Designing a minibinder against a C-type lectin domain

The target is a C-type lectin domain-containing protein from Archelosauria, and the sequence used here may be just one domain of it.

Target sequence: CPMDWRLHGDKCYWVSREYKTWNESHSDCITRGSQLLVMQDREELEALQDLTQGRAQFWVGLSCPSPGKAWTWLDGSQLDPTPQLLVPRLAEGNSCGVVRGNRIHSQSCSSALQWICQRD

The starting design is a minibinder of 88 residues: GLREMIEEIRKYDEEAYRRAKRLYNRVIEYKRSGGKFSEREIEEMVRELDYLYRVADEYADLNIEYFYLLEDVLDRLSDLMFLYGVFQ

Here is the predicted structure of the unmutated complex.
């Protein structure tokens, strides 16, 4: 992994100290040769809790562009809507995915949060 | 509004209510002071927000209505904290 990135499994992760909107966070990951986190499973979510010690919430590479549309990761895959992974909530327009605790939540993409970049 | 939503927390969890109300009051004080809080005071506000998000997560399987209420309050507090420059 690059300097200041953490290895877990076959990925490198970096956690911001700054706060940005989802779009700004995604752009920042791109400048680092990376992308916003695309989660594979619950075990990855649990490992990220150790990485983000003491901080509650981070942007991930998940969005829903309009009500009734599928939640889609940046790699094009759709979110598996199990209750253990996603807290159910009606998307209200342009919504983005947030890791909080051990689940993914939705939030307005215009909110400013810390974020997680991944690099394969 | 936000103040009314915070009062609603009391119906479910007196401790979370007191903490959310205290955090709200500190955010308002931060704004009024022109951001004249020490680094320690700012860190305490951020830790309190983080703590309350963890409390909310515990209720996601136990009381979904309270979970949504608390999450909405915390999202608004987080947005205010950003708007007022607490995170900078």
């Amino acid at each position: 992994c690059p300097m200041d990135w953490r290895l877990h499994g076959d990925k490198c992760y970096w956690v911001s100290r700054e706060y940005k909107t989802w779009n700004e966070s995604h752009s920042d990951c791109i400048t680092r040769g990376s992308q916003l986190l695309v989660m594979q499973d619950r075990e990855e979510l649990e490992a990220l809790q150790d990485l983000t010690q003491g901080r509650a919430q981070f942007w991930v590479g998940l969005s829903c562009p309009s009500p009734g549309k599928a939640w889609t990761w940046l790699d094009g895959s759709q979110l598996d809507p199990t209750p253990q992974l996603l807290v159910p909530r009606l998307a209200e327009g342009n919504s983005c995915g947030v890791v909080r605790g051990n689940r993914i939540h939705s939030q307005s993409c215009s909110s400013a949060l810390q974020w997680i970049c991944q690099r394969d | 509004g936000l103040r009314e939503m915070i009062e609603e927390i009391r119906k479910y969890d007196e401790e979370a209510y007191r903490r959310a109300k205290r955090l709200y009051n500190r955010v308002i004080e931060y704004k009024r002071s022109g951001g004249k809080f020490s680094e320690r005071e700012i860190e305490e506000m951020v830790r309190e927000l983080d703590y309350l998000y963890r409390v909310a997560d515990e209720y996601a399987d136990l009381n979904i209505e309270y979970f949504y209420l608390l999450e909405d309050v915390l999202d608004r507090l987080s947005d205010l904290m950003f708007l007022y420059g607490v995170f900078q």

The site on the target combines strand residues, including R100, R103, H105 and Q107, with loops that carry Y19, R55, A56, Q57, V87, P88, R89, S111 and A112. The binder faces it mainly with helices 3 and 4. Each mutant is compared with the parent, the best design up to that point. All structures and changes in binding are computed from models of the interface, not measured.

What happens with D75->E, which lengthens an acid on the binder's helix 4 that forms a salt bridge with target R100? The substitution is predicted to strengthen binding, and this mutant becomes the parent. The glutamate pairs with target R89, lies against Q107 and hydrogen bonds to the backbone of S108. Binder D57 picks up a salt bridge to target R100, while binder E71 stops packing against that arginine. Reaching Q107 may help, as may the reshuffled charge pairs.

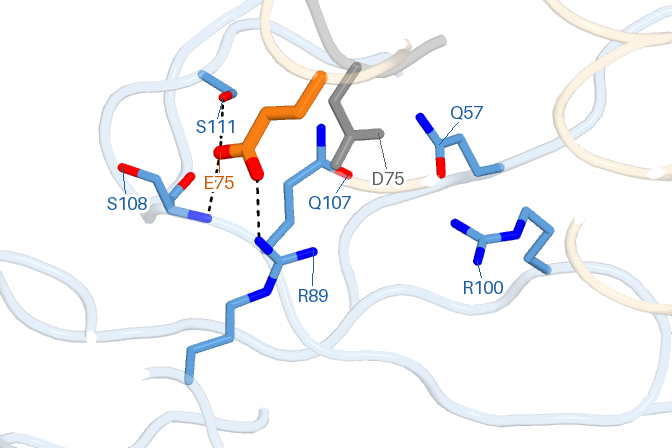
D75->E is shown near target R89, R100, Q107 and S108, with the old side chain gray, the new one orange and the target's residues blue. Here and below, any dashes link polar atoms that lie close in one sampled model; only those that persist from model to model count as bonds in the text.

On helix 3, binder Y53 rests against target Q57 and R100 and hydrogen bonds to Q57. What does Y53->S do, keeping a hydroxyl but removing the ring? It is predicted to weaken binding greatly. The mutant cannot be placed reliably on the target, so its contacts are unknown, but serine is probably too short to fill the space the ring occupies.

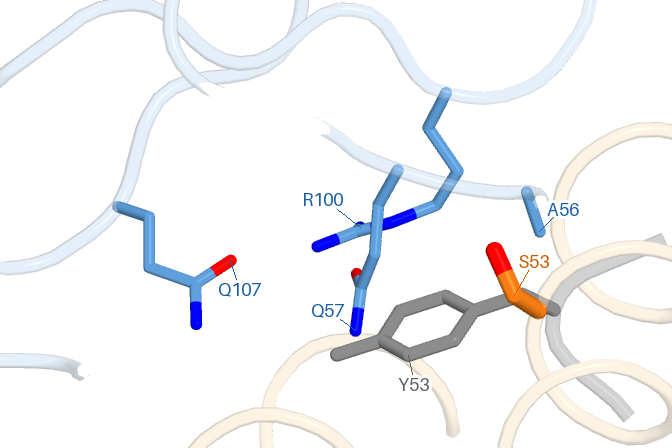
Y53->S is shown with target A56, Q57, R100 and Q107.

Binder A60, also on helix 3, only grazes target R103. How does the bulkier A60->I fare? Binding is predicted to strengthen greatly, and the substitution is carried forward alongside E75. Isoleucine packs against both V87 and R103 of the target, although binder E75 loses its salt bridge to target R89. The branched hydrocarbon likely fills a gap between the valine and the nonpolar stem of R103.

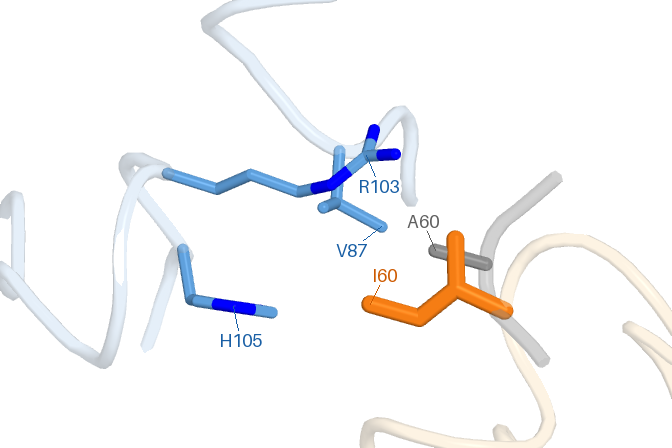
A60->I is shown beside target V87, R103 and H105.

What about V73->I, which adds a carbon to a helix 4 residue with no lasting target contact? Predicted binding is essentially unchanged, and the parent stays. The isoleucine finds no steady partner on the target either, which is presumably why it matters so little.

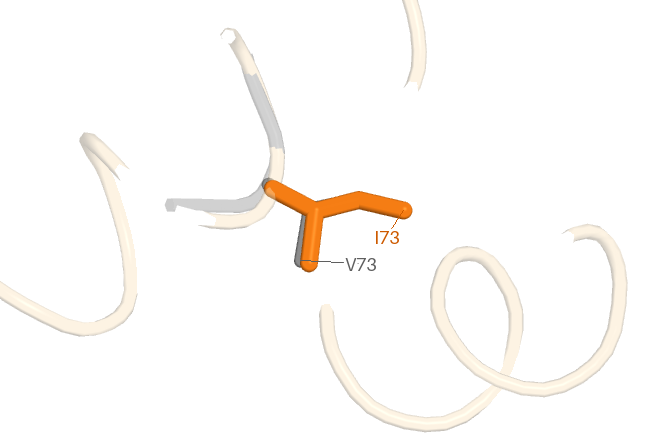
V73->I is shown with no target residue close enough to draw.

The parent's I60 lies against target V87 and R103. What follows from I60->H, which puts a polar ring there? The mutant is predicted to bind much more weakly. Histidine touches both residues and adds a hydrogen bond to R103, and binder E71 regains its packing against target R100, so the contacts alone do not explain the loss. Perhaps a flat, polar ring pays too much to shed water beside the valine.

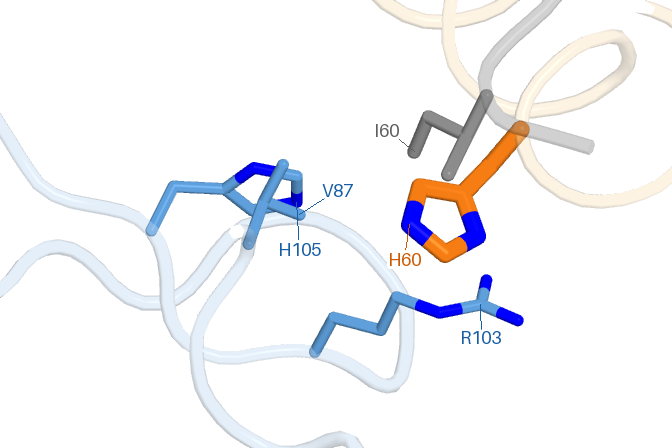
I60->H is shown near target V87, R103 and H105.

Binder F87 sits in a loop and leans on target Y19. Does adding a hydroxyl through F87->Y make a difference? Binding is predicted to hold about level, so F87 is kept. Tyrosine leans on Y19 too, suggesting that the ring makes the contact and the hydroxyl adds little.

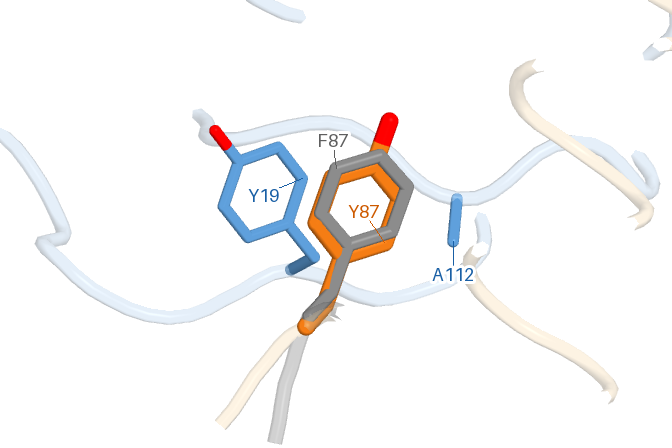
F87->Y is shown with target Y19 and A112.

On helix 3, binder D50 touches target R55 and A56 and forms a salt bridge with R55. What comes of trading charge for a ring with D50->Y? The trade is predicted to weaken binding. Tyrosine still touches both residues and hydrogen bonds to target Y19, but the salt bridge is gone, and binder D57 no longer packs against target R100. The new hydrogen bond apparently does not repay those losses.

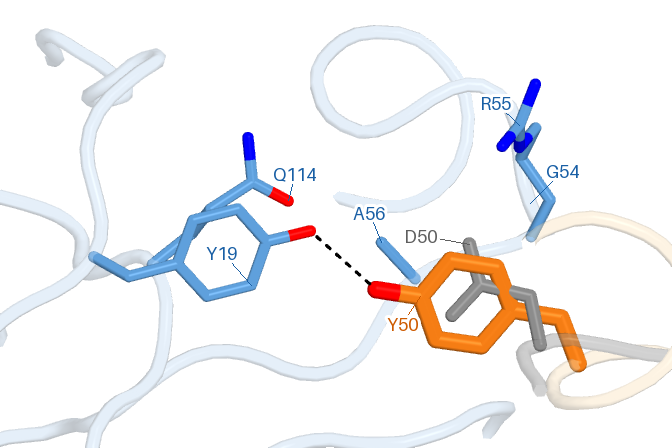
D50->Y is shown among target Y19, G54, R55 and A56.

How does the interface respond to F82->L, where the helix 4 phenylalanine sits against target A112? A large weakening of binding is predicted. Leucine still reaches A112, while binder D50 loses its packing against target R55. These modest changes hardly account for the size of the effect, though a broad, flat ring may seat this end of the helix better than a branched chain.

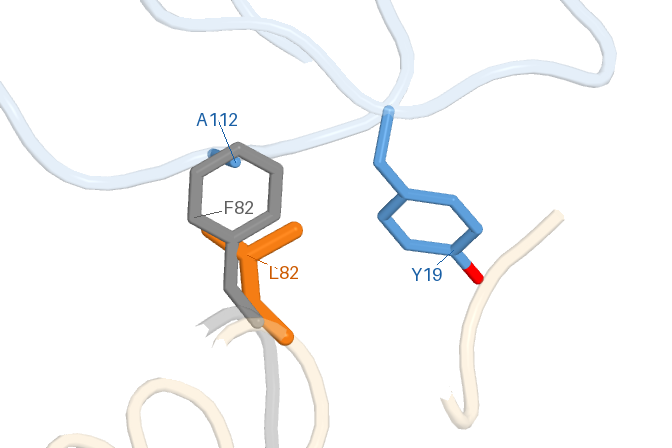
F82->L is shown next to target Y19 and A112.

Binder D57, on helix 3, lies against target R100 and forms a salt bridge with it. What if D57->N keeps the shape and removes the charge? This is predicted to weaken binding sharply. Asparagine makes only glancing contact with target R100 and H105, and the bridge from binder D72 to target R89 also disappears. Since the two side chains are so alike in size, the negative charge is probably what counts.

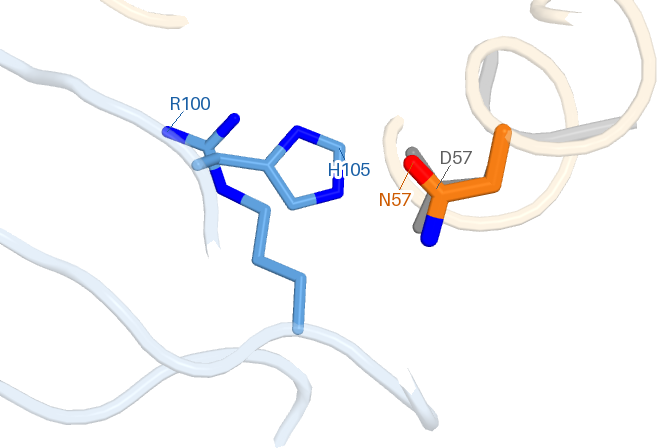
D57->N is shown with target R100 and H105.

In the current parent, Y53 rests against target Q57 and R100 and hydrogen bonds to Q107. Where does Y53->R lead, with its long, positive side chain? It is predicted to weaken binding. Arginine keeps contact with Q57 and R100, but lacks the hydrogen bond and brings its charge close to that of R100. Repulsion is a likely cost, while the retained packing may explain why it fares less badly than serine.

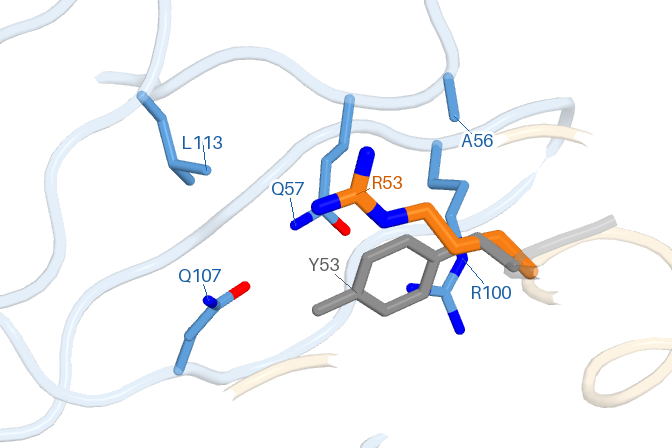
Y53->R is shown near target Q57, R100 and Q107.

On helix 4, binder Y68 hydrogen bonds to the backbone of target P88 and lies along R89. What is the effect of Y68->Q? Weaker binding is predicted. Glutamine scarcely reaches R89 and makes no bond to P88. Elsewhere, binder E75 regains its bridge to target R89, and binder D50 stops packing against target R55. The loss of either the ring or the hydrogen bond could be responsible.

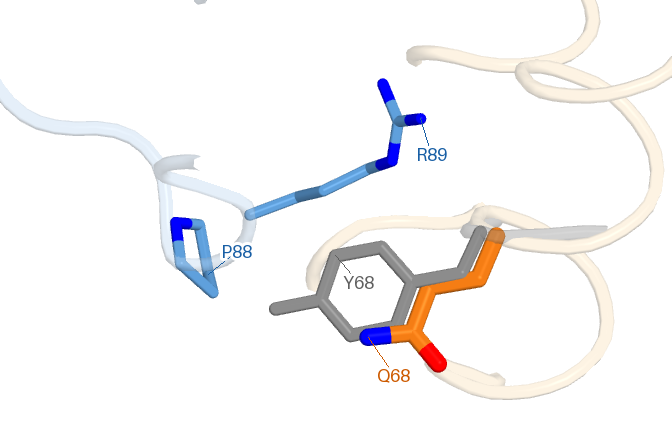
Y68->Q is shown beside target P88 and R89.

Binder E71, on helix 4, forms salt bridges with target R89 and R100. What happens when E71->D shortens it by a carbon? The substitution is predicted to leave binding about the same, and the parent keeps E71. Aspartate makes both bridges, possibly because the flexible arginines can adjust to a shorter acid.

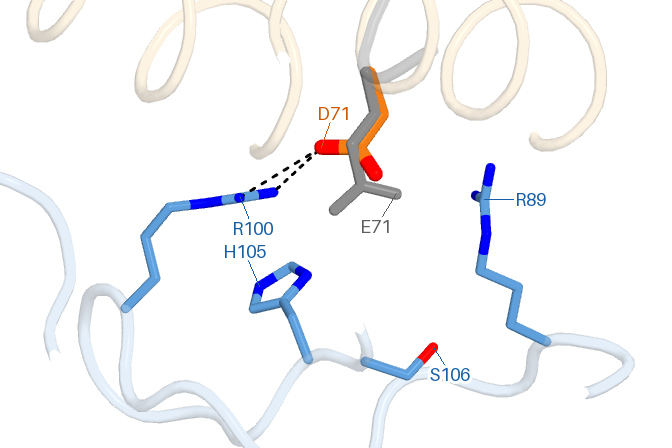
E71->D is shown with target R89, R100 and H105.

What does Y68->F do to the binder, given that the tyrosine's hydroxyl bonds to target P88 and its ring meets R89? Binding is predicted to be largely unaffected, and Y68 stays. Phenylalanine gives up the hydrogen bond but still lies along R89. Set beside the glutamine mutant, this points to the ring as the useful part.

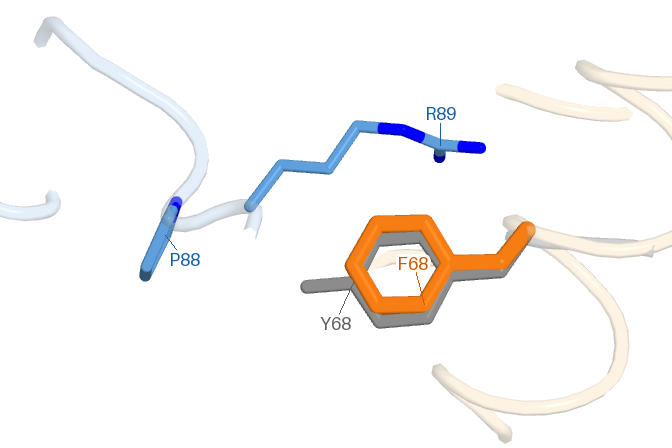
Y68->F is shown near target P88 and R89.

And Y68->E, which replaces that same tyrosine, in contact with target P88 and R89, with an acid? This one is predicted to weaken binding. Glutamate touches R89 without forming a salt bridge, the P88 bond is lost, and binder D50 no longer packs against target R55. From this position, the arginine seems better served by an aromatic face than by an opposite charge.

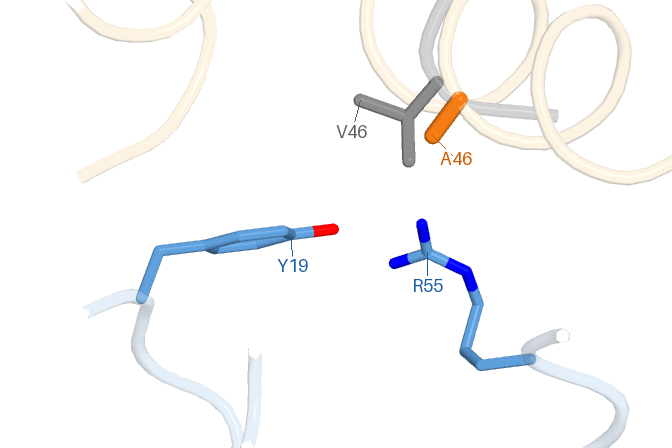
Y68->E is shown with target P88 and R89.

Binder V46, on helix 3, just brushes target Y19 and R55. What does trimming it with V46->A change? Little change in binding is predicted, so the valine remains. Alanine keeps only a faint contact with R55, which suggests that the valine's extra carbons contribute little.

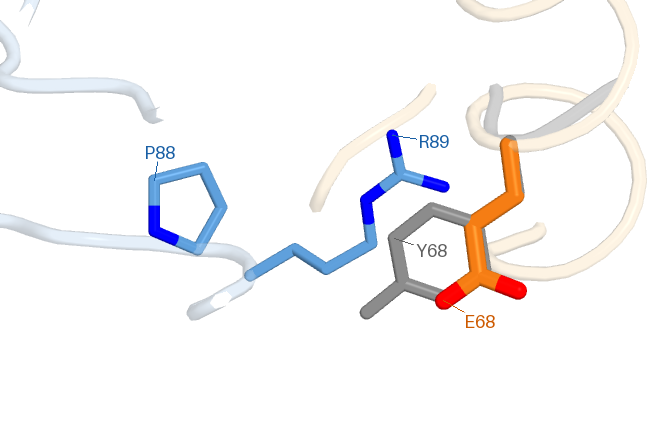
V46->A is shown near target Y19 and R55.

On helix 4, binder F67 nestles against target V87 and H105. How does the larger ring of F67->W do? It is predicted to weaken binding severely. Tryptophan only skims target P88, R89 and H105, the V87 contact is lost, and binder E71 loses its bridge to target R89. The double ring is probably too large for the space that phenylalanine fills.

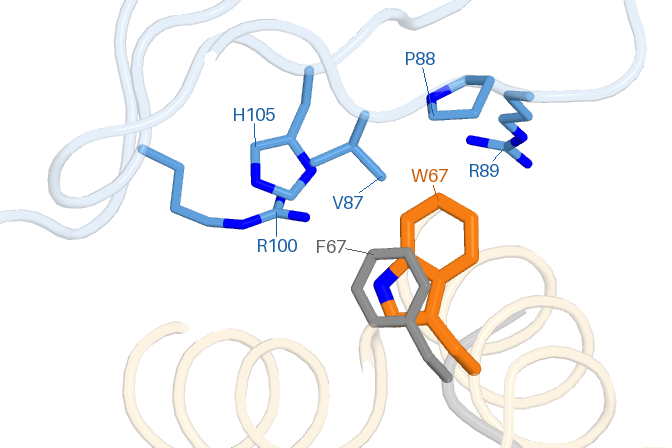
F67->W is shown among target V87, P88, R89 and H105.

Suppose binder V46, with its light touch on target Y19 and R55, is enlarged through V46->W. What then? Binding is predicted to weaken greatly. Tryptophan packs against target Y19, but binder F87 loses its own contact with that residue. The new ring may crowd out the old one, so a position that tolerates trimming need not have room to spare.

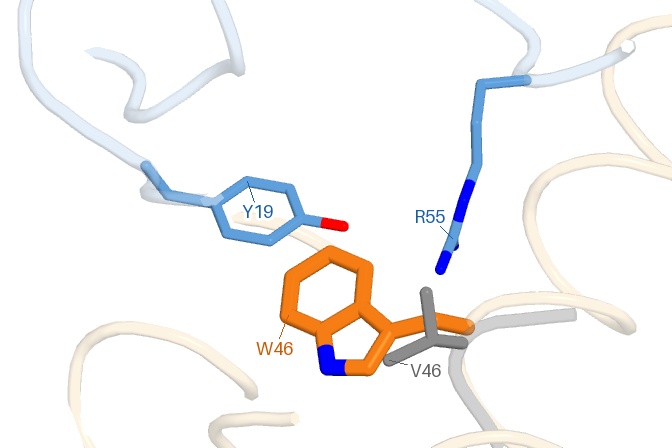
V46->W is shown beside target Y19 and R55.

Binder D79, on helix 4, hydrogen bonds to target S111. What does lengthening it with D79->E bring? The longer acid is predicted to weaken binding. Glutamate loses the hydrogen bond and hardly meets S111, likely because the extra carbon carries the carboxylate out of position.

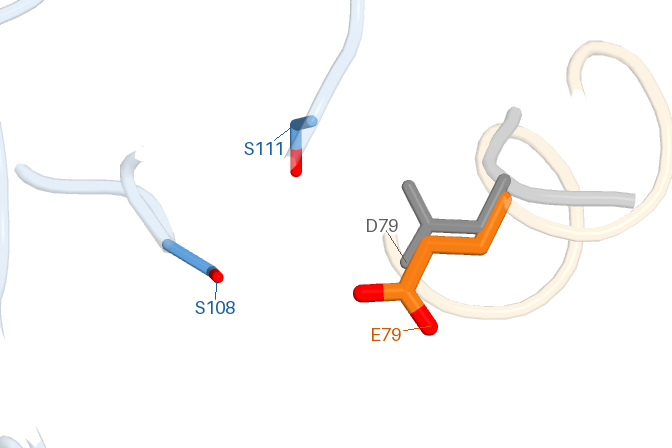
D79->E is shown with target S108 and S111.

The parent's E75 lies against target Q107 and hydrogen bonds to the backbone of S108. How does the shorter, neutral E75->N compare? It is predicted to strengthen binding, and the mutant becomes the parent. Asparagine keeps the Q107 contact and loses the hydrogen bond, so the contacts do not explain the gain. One possibility is that the glutamate, which has no salt bridge in its parent, costs more to bury than a neutral amide.

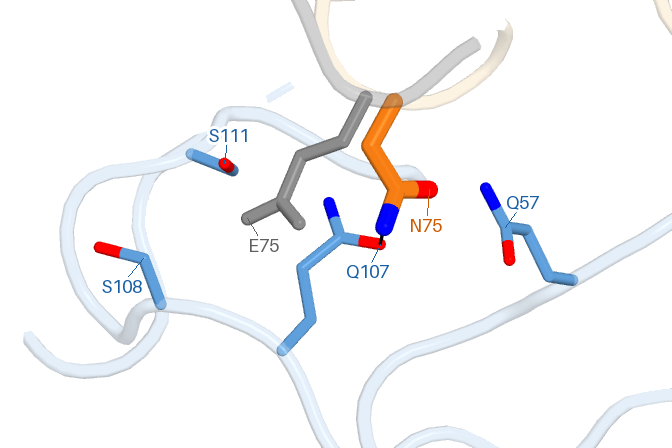
E75->N is shown near target Q57, Q107, S108 and S111.

That mutant is the best design overall. It differs from the start by A60->I + D75->N, is predicted to bind much more strongly, and has a confidently modelled interface.

Final sequence: GLREMIEEIRKYDEEAYRRAKRLYNRVIEYKRSGGKFSEREIEEMVRELDYLYRVADEYIDLNIEYFYLLEDVLNRLSDLMFLYGVFQ

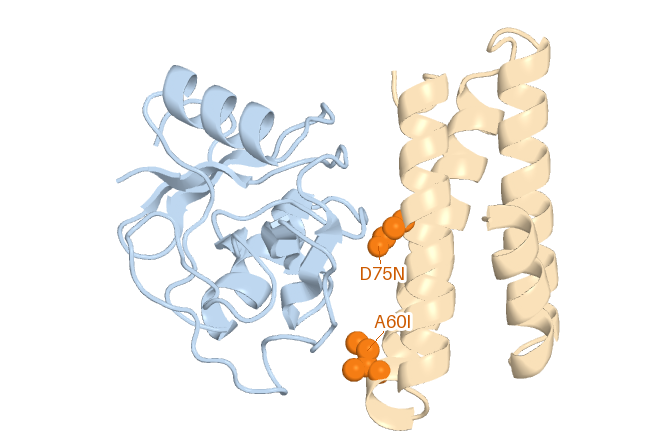
The final complex is shown with the target pale blue, the binder pale orange and the side chains of A60->I + D75->N as orange spheres.

So what does this target want from a binder? The predictions favor well-placed acids facing its arginines: binder D50 for target R55, binder D57 for target R100, and either glutamate or aspartate at binder position 71 for target R89 and R100. Binder D61 and D72 also pair with target R103 and R89, respectively, though no mutant tests them. Toward the target's neutral polar residues, the favored side chains are short, with asparagine at position 75 against target Q107 and aspartate at 79 for target S111.

The predictions also favor closely fitted packing. That means isoleucine at binder position 60 against target V87 and R103, tyrosine at 53, phenylalanine at 67 and 82, and either of those two rings at 68 and 87. On the binder, they argue against giving up the rings at 53, 68 or 82, removing the charge at 50 or 57, placing histidine at 60, lengthening the acid at 79, and putting tryptophan at 46 or 67.